The target is a ChsH2 C-terminal OB-fold domain-containing protein from Eubacteriales: MTKVLKVELPFDLRTSYDNNIFFETAHNEKKFILPYCNSCNQYYWPAGFICQHCGSKDVEWREASGRGKLYSFVEGRFAFHPAIKEYLPIAICTVDLDEGPRVFGRLVNYDDIEKVPYDVPVNLVWLEDEAKGITITGWELEANTEDK

The starting binder is a nanobody: QVQLVESGGGSVQAGGSLRLSCAASGKFDFIIVMGWFRQAPGKEREGVAALFEVFGLLYYADSVKGRFTVSLDNAKNTVYLQMNSLKPEDTALYYCAAQTLTTRGGKMYLDPPYWGQGTQVTVSA

The predicted pose of the binder on its target:
């Protein structure tokens, strides 16, 4: 169901005890999960063992839709390290998820950043580096989705 | 309007260790990346290590993989570079660098990169 693009990433994954389950689940199951607070009944982000809204520890991971609206975006052209230069430009976006949280991601599958509209539907695309065993989130405009 | 202050440089014998720190202060909406560059005399500046915070990704130059570790203390907006098994080739001026975002009216803008003043690392044979 969720599109998977095979990519080469010049990076390693930076995980923590808080977010390692997210990345393991994304890579092994291609399943988009978000933390959910059972006390105030809402999803939240970033990941953590304490709900950012109410401070409850009664939290769990739940599957999420992989759908949202494109809130903001920018093309980055700064090669912070030489290994990144070949991958520029990289588009960074924020997405207002249907579940509520706003998340960062990589905007993919667009032709011209100047023509990308704001506040339109986007769908999750998995960006997988098979050799490194890494999968990260990408987002594409629903209007640009090819038949799958 | 972001200031980066490095510390922790010094002199050490080959095989030794040093830990560099870079504290970020000022006004910004988001840090996209923080990391370290270095420049030896007569050479071009090269990237050493970086944290791409918003994507959860790490970068290390091949010459330092396995010896250097970059980390971030979010509470202090401070990035660290733990340098182990130092070699004379690691002698350089080490710069902290960061790139931030500003948001206005639903649009994101990349700020120009910010650079620290540099801290000297000298590794003697």
């Amino acid at each position: 169901m969720t599109k998977v693009l095979k990519v080469e990433l010049p990076f390693d994954l930076r995980t923590s005890y808080d977010n390692n389950i997210f990345f393991e689940t994304a890579h092994n199951e291609k399943k988009f999960i978000l933390p959910y607070c059972n006390s105030c009944n809402q999803y939240y982000w970033p990941a953590g063992f304490i709900c950012q809204h109410c401070g409850s520890k009664d939290v769990e991971w739940r599957e999420a839709s992989g759908r949202g609206k494109l809130y903001s975006f920018v093309e980055g052209r700064f090669a912070f390290h030489p290994a990144i230069k070949e991958y520029l430009p990289i588009a960074i976006c924020t997405v207002d998820l249907d579940e509520g949280p706003r998340v960062f991601g990589r905007l993919v599958n667009y032709d011209d950043i100047e023509k990308v509209p704001y506040d339109v539907p986007v769908n999750l695309v998995w960006l997988e580096d098979e050799a490194k065993g890494i999968t990260i989130t990408g987002w594409e405009l629903e209007a640009n989705t090819e038949d799958k | 309007q972001v200031q980066l202050v490095e510390s922790g440089g010094g002199s050490v014998q080959a095989g030794g260790s040093l830990r560099l720190s870079c504290a970020a202060s000022g006004k910004f909406d988001f840090i996209i990346v923080m990391g370290w560059f270095r420049q030896a005399p007569g050479k071009e500046r090269e990237g050493v290590a970086a944290l791409f915070e918003v994507f959860g990704l790490l970068y290390y130059a091949d010459s330092v993989k396995g010896r250097f570790t970059v980390s971030l203390d979010n509470a202090k907006n401070t990035v660290y570079l733990q340098m182990n098994s130092l070699k004379p080739e690691d002698t350089a001026l080490y710069y902290c660098a960061a790139q931030t975002l500003t948001t206005r009216g639903g649009k994101m803008y990349l700020d120009p990169p910010y650079w620290g003043q540099g801290t000297q690392v000298t590794v003697s044979a």

The site spans a sheet and its neighboring loops. The binder's CDR2 pairs its backbone with target D12 and R14, CDR1 and CDR2 cover target I92 and F104, and CDR3 lies along target S72 to G76. Several binder residues gather around target F80. Numbering is sequential along each chain, not by an antibody scheme.

All structures and binding changes here come from computer prediction, not from the lab.

## Step 1: positions 33 and 51

Binder V33 rests on target F80, and L51 on target R14. Do V33->M and L51->F make this a better binder? No, it is predicted to be no different.

Both keep their partners. Small contact gains around target F80 to P82 may be offset by a loss at F78. The starting design remains the running best.

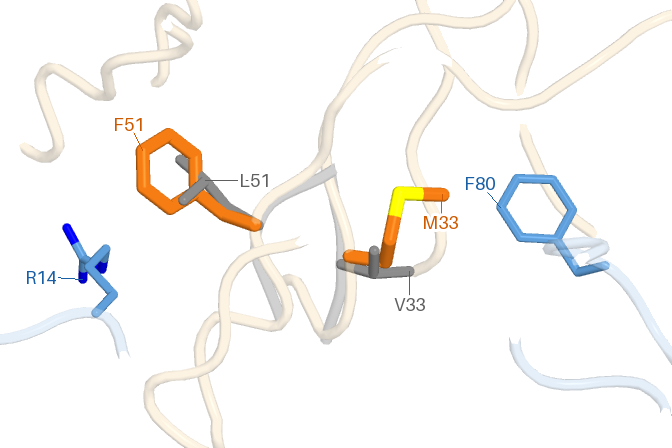
V33->M and L51->F beside target R14 and F80, with old side chains gray, new ones orange and target residues blue. The close-ups each come from a single predicted structure, whose polar contacts are dashed; the text follows the consensus of the predictions, so the two can differ.

## Step 2: positions 35 and 108

Binder G35 grazes target F80, while M108 lies against target S72 to V74, I92 and C93. Is the G35->K, M108->N variant stronger or weaker than the running best? Neither: its predicted binding is about on par, and it is set aside.

The binder shifts. K35 hydrogen-bonds to the backbone of target F80, while N108 pairs backbones with target E75 and meets I113 and E114. The new arrangement seems an even trade.

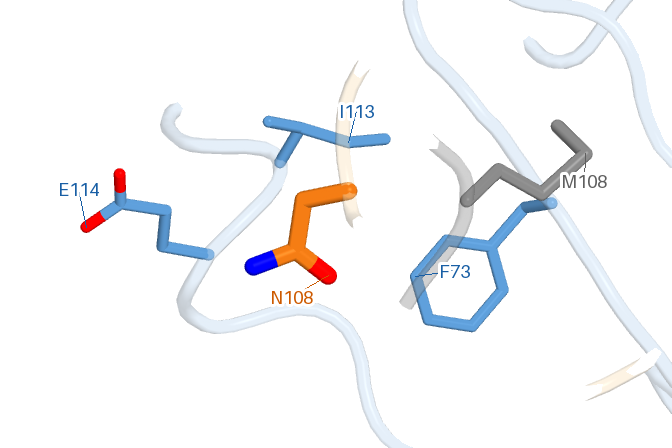
M108->N near target F73, I113 and E114, with the old binder laid onto the new pose.

## Step 3: positions 54 and 55

Binder V54 touches target F104, and F55 covers target I92, G105 and R106. How does the V54->I, F55->W variant stack up on binding? Roughly level in the prediction, so it is not kept.

I54 adds target I92, and W55 exchanges target R106 for I90. This largely hydrophobic patch appears to accept extra bulk without rewarding it.

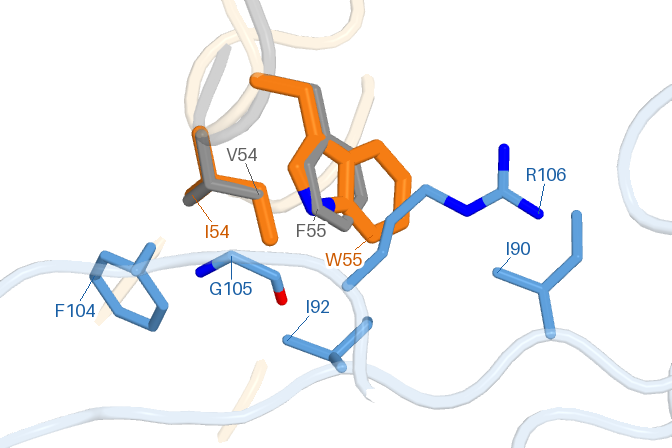
V54->I and F55->W with target I90, I92, F104, G105 and R106.

## Step 4: positions 58 and 97

Binder L58 pairs backbones with target D12 and leans on D12 and R14, while binder A97 touches target F80. Is the effect of L58->N and A97->V on affinity positive, negative, or null? Null, as computed, and the running best stands.

N58 retains only the backbone bond, and V97 reaches target F78 as well as F80. Packing lost in one place may be recovered in the other.

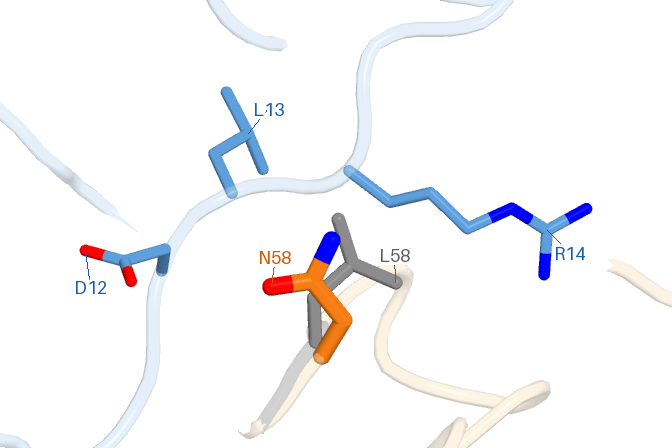
L58->N beside target D12, L13 and R14.

## Step 5: positions 51 and 58

Binder L51 and L58 both touch target R14. Do L51->F and L58->M improve the binder? No, predicted binding is about the same, and neither is retained.

M58 reproduces leucine's contacts, while F51 has no stable partner. That suggests position 51 contributes little.

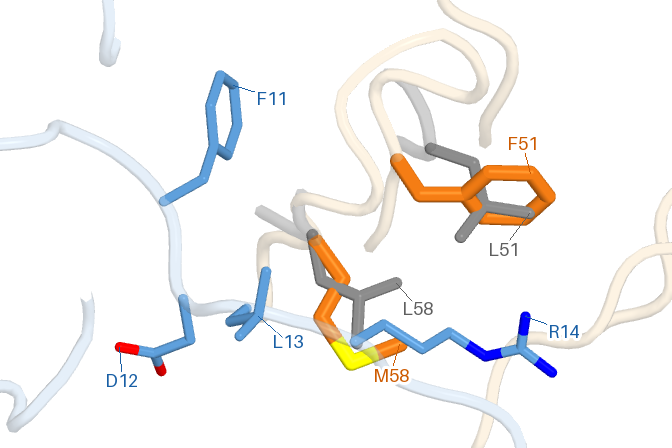
L51->F and L58->M along target F11 to R14.

## Step 6: positions 58 and 59

Binder L58 lies on target D12 and R14, and Y59 on target H81 and A83. Is the L58->T, Y59->F variant stronger or weaker? Neither: it is modelled as on par with the running best, which stays.

T58 adds a hydrogen bond to the backbone of target D12 but loses packing there, and F59 lets go of target A83. These small changes may cancel.

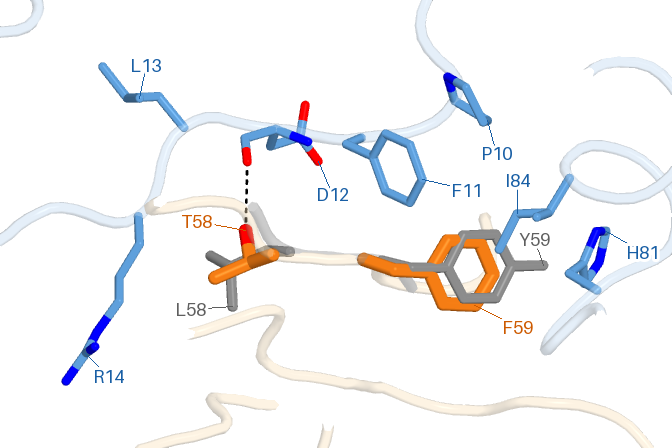
L58->T and Y59->F near target D12, R14 and H81.

## Step 7: positions 30 and 33

In the binder's CDR1, F30 meets target F104 and V33 meets target F80. How does the F30->Y, V33->L variant compare with the running best? It comes out ahead on predicted binding, and both substitutions carry forward.

Y30 stays on target F104, while L33 spans target F80 and H81. Binder Q99 and P113 also reach F80. A snugger enclosure of that ring may explain the gain, though neither substitution is tested alone.

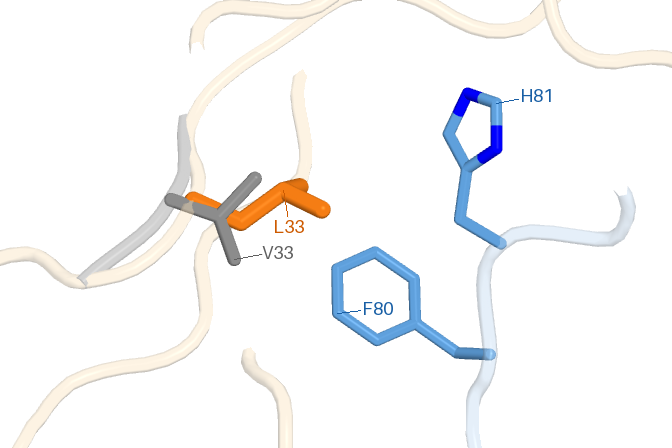
V33->L beside target F80 and H81.

## Step 8: positions 98 and 108

Binder A98 only brushes target F80, while M108 spreads over the target's sheet. What effect do A98->S and M108->Q have on affinity? A negative one, by prediction, so both are dropped.

S98 remains marginal. Q108 hydrogen-bonds to target S72 but gives up F73, V74, I92 and C93. The likely cost is lost packing, without the replacement contacts that N108 finds in step 2.

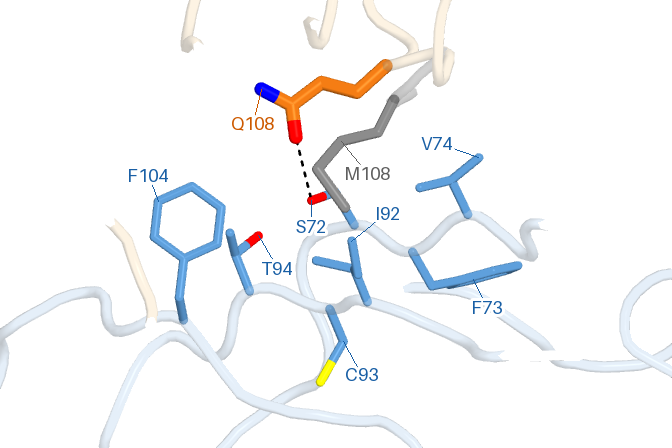
M108->Q with target S72, F73, V74, I92 and C93.

## Step 9: positions 58 and 106

Binder L58 now leans on target R14 and keeps its backbone bond to D12, while binder G106 skims target Y71, S72 and Y118. Do L58->I and G106->K make a better binder? Yes, they are predicted to, and this becomes the running best.

I58 touches both target D12 and R14, with the bond intact. K106 finds no lasting partner, and binder L33 loses target H81. These contacts do not clearly explain the gain.

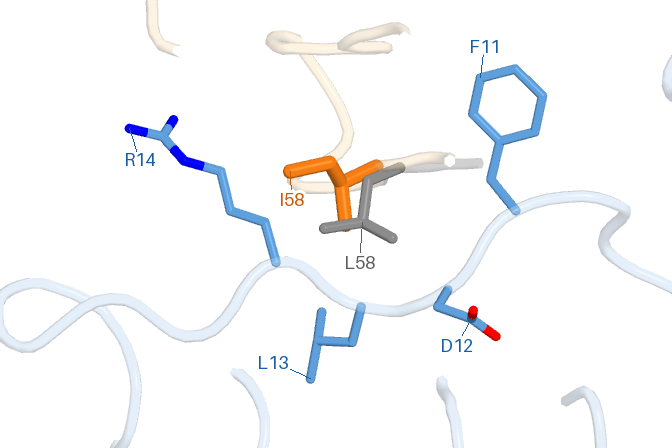
L58->I along target F11 to R14.

## Step 10: positions 59 and 99

Binder Y59 sits against target F11 and H81, and Q99 against target F80. Is the Y59->W, Q99->M variant stronger or weaker? Neither: its expected binding is on par, so the running best is unchanged.

W59 adds target A83, and M99 stays on target F80. Both seem to do much the same job as the residues they replace.

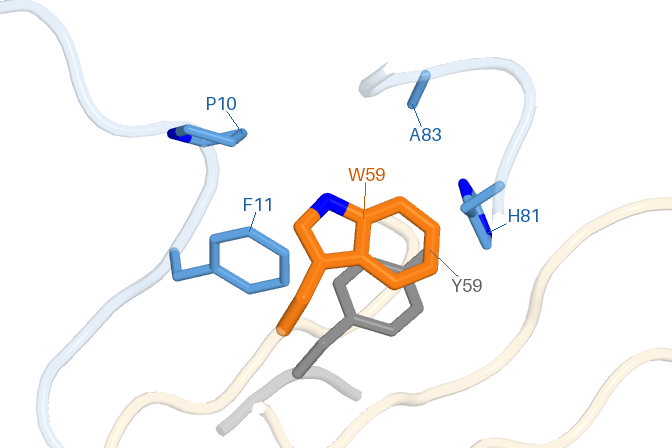
Y59->W near target P10, F11, H81 and A83.

## Step 11: positions 57 and 109

Binder L57 nestles against target F11 and L13. Binder Y109 touches target E75, R77 and I113 and hydrogen-bonds to E114. How does the L57->D, Y109->D variant stack up? It falls behind on predicted binding and is discarded.

D57 keeps only target F11, and D109 makes only backbone bonds, with target E75 and R77. The salt bridge from binder E53 to target R14 also goes. Aspartate probably suits neither the greasy patch nor the acidic neighbors, but the two effects cannot be separated.

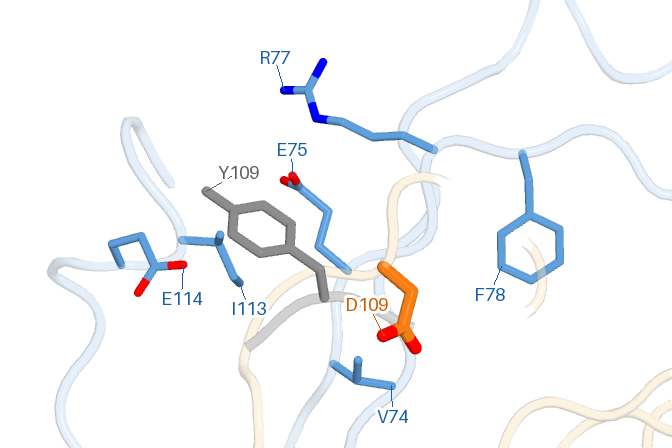
Y109->D among target E75, R77, I113 and E114.

## Step 12: positions 59 and 108

Binder Y59 touches target F11 and H81. In the running best, M108 now lies against target F73, I113 and E114 and pairs backbones with E75. Is the effect of Y59->W and M108->P positive, negative, or null? Positive for computed affinity, and both are kept.

Both retain the same partners, so contacts alone give no explanation. Tryptophan brings no evident gain in step 10, which hints that proline helps, perhaps by stiffening CDR3 in its bound shape. Neither substitution is isolated, however.

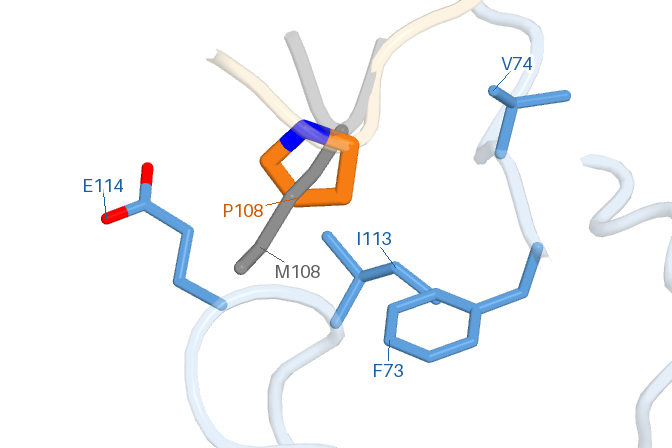
M108->P beside target F73, V74, I113 and E114.

## Step 13: positions 99 and 112

Binder Q99 touches target F80, and P112 rests on target F78. Do Q99->M and P112->E make a better binder? No, a far worse one in the prediction, and the running best stays.

M99 holds target F80, but E112 makes no consistent contact, and binder L101 and T103 lose their hold on the target's Y71 to V74 strand. Since M99 is tolerated in step 10, the likelier cause is replacing a rigid, nonpolar proline with a flexible, charged residue.

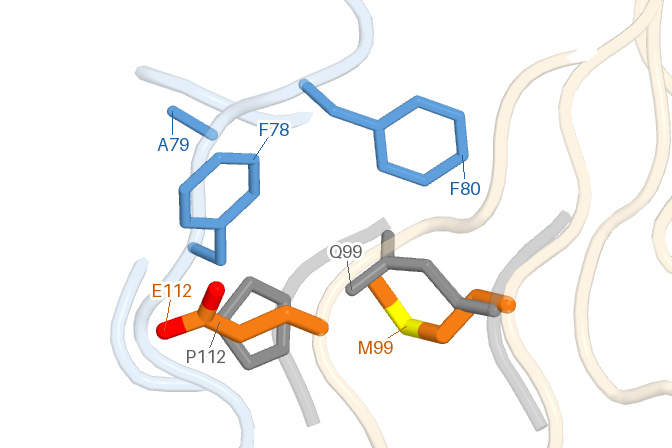
Q99->M and P112->E near target F78, A79 and F80.

## Step 14: positions 99 and 104

Binder Q99 meets target F80. Binder R104 lies against target Y71 and Y118, hydrogen-bonds to the Y71 backbone and forms a salt bridge with D119. Is the Q99->L, R104->V variant stronger or weaker? Much weaker, as modelled, so it is rejected.

L99 still meets target F80, but V104 keeps none of arginine's contacts, and neighboring T103 also disengages. Valine lacks both the reach and the charge, which plausibly accounts for much of the loss.

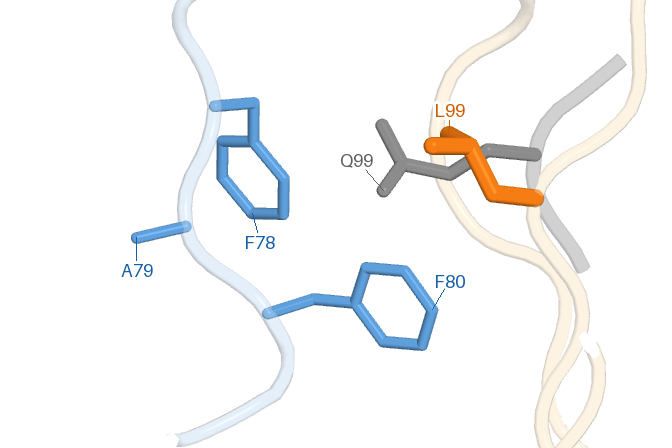
Q99->L beside target F78, A79 and F80.

## Step 15: positions 35 and 57

Binder G35 hardly reaches target F80, and L57 contacts target F11 and L13. How does the G35->R, L57->I variant stack up against the running best? Far behind on predicted binding, so it is not adopted.

R35 meets target F80, but binder F37, A97 and P113 all lose that ring, and I57 loses target L13. Arginine may crowd the pocket. Yet lysine is tolerated in the shifted pose of step 2, so size alone is not the explanation, and the loss at L13 may also matter.

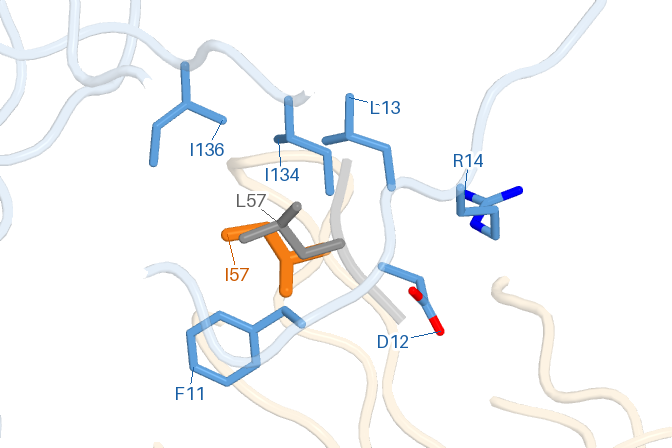
L57->I with target F11, L13, I134 and I136.

## The design and its target

The overall best comes from step 12 and is predicted to bind far better than the start. It carries F30->Y, V33->L, L58->I, Y59->W, G106->K and M108->P: QVQLVESGGGSVQAGGSLRLSCAASGKFDYIILMGWFRQAPGKEREGVAALFEVFGLIWYADSVKGRFTVSLDNAKNTVYLQMNSLKPEDTALYYCAAQTLTTRGKKPYLDPPYWGQGTQVTVSA

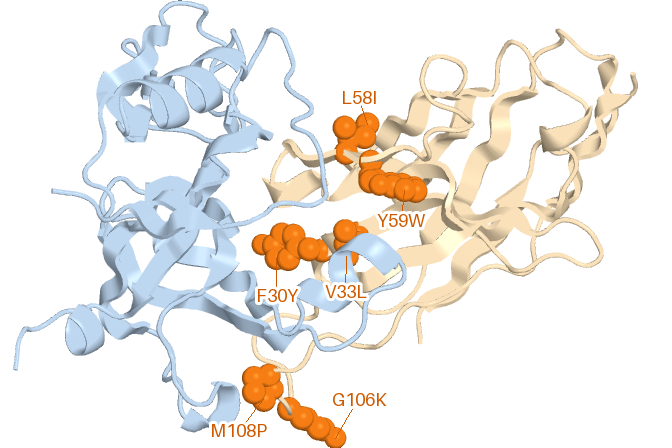
The final complex, with the target pale blue, the binder pale orange and side chains that differ from the start as orange spheres.

The predictions favor a mostly nonpolar pocket around target F80, built from binder L33, F37, A97, Q99, P113 and W115. They also favor aromatic or aliphatic side chains at binder 30, 32, 54 and 55, covering target I92 and F104. Along target F11 to R14, the preferred binder combines backbone pairing at 56 and 58 with an acidic E53, leucine at 57 and an aromatic at 59. Position 58 accepts varied side chains, with isoleucine in the best design.

In the binder's CDR3, the predictions favor a long, positive R104 facing target D119, tyrosine at 109 against target I113 and E114, and prolines at 108 and 112. They disfavor aspartate at 57 and 109, glutamate at 112, valine at 104, glutamine at 108, and arginine at 35 together with isoleucine at 57. Each of these warnings rests on paired substitutions, so the share of any single residue remains an inference.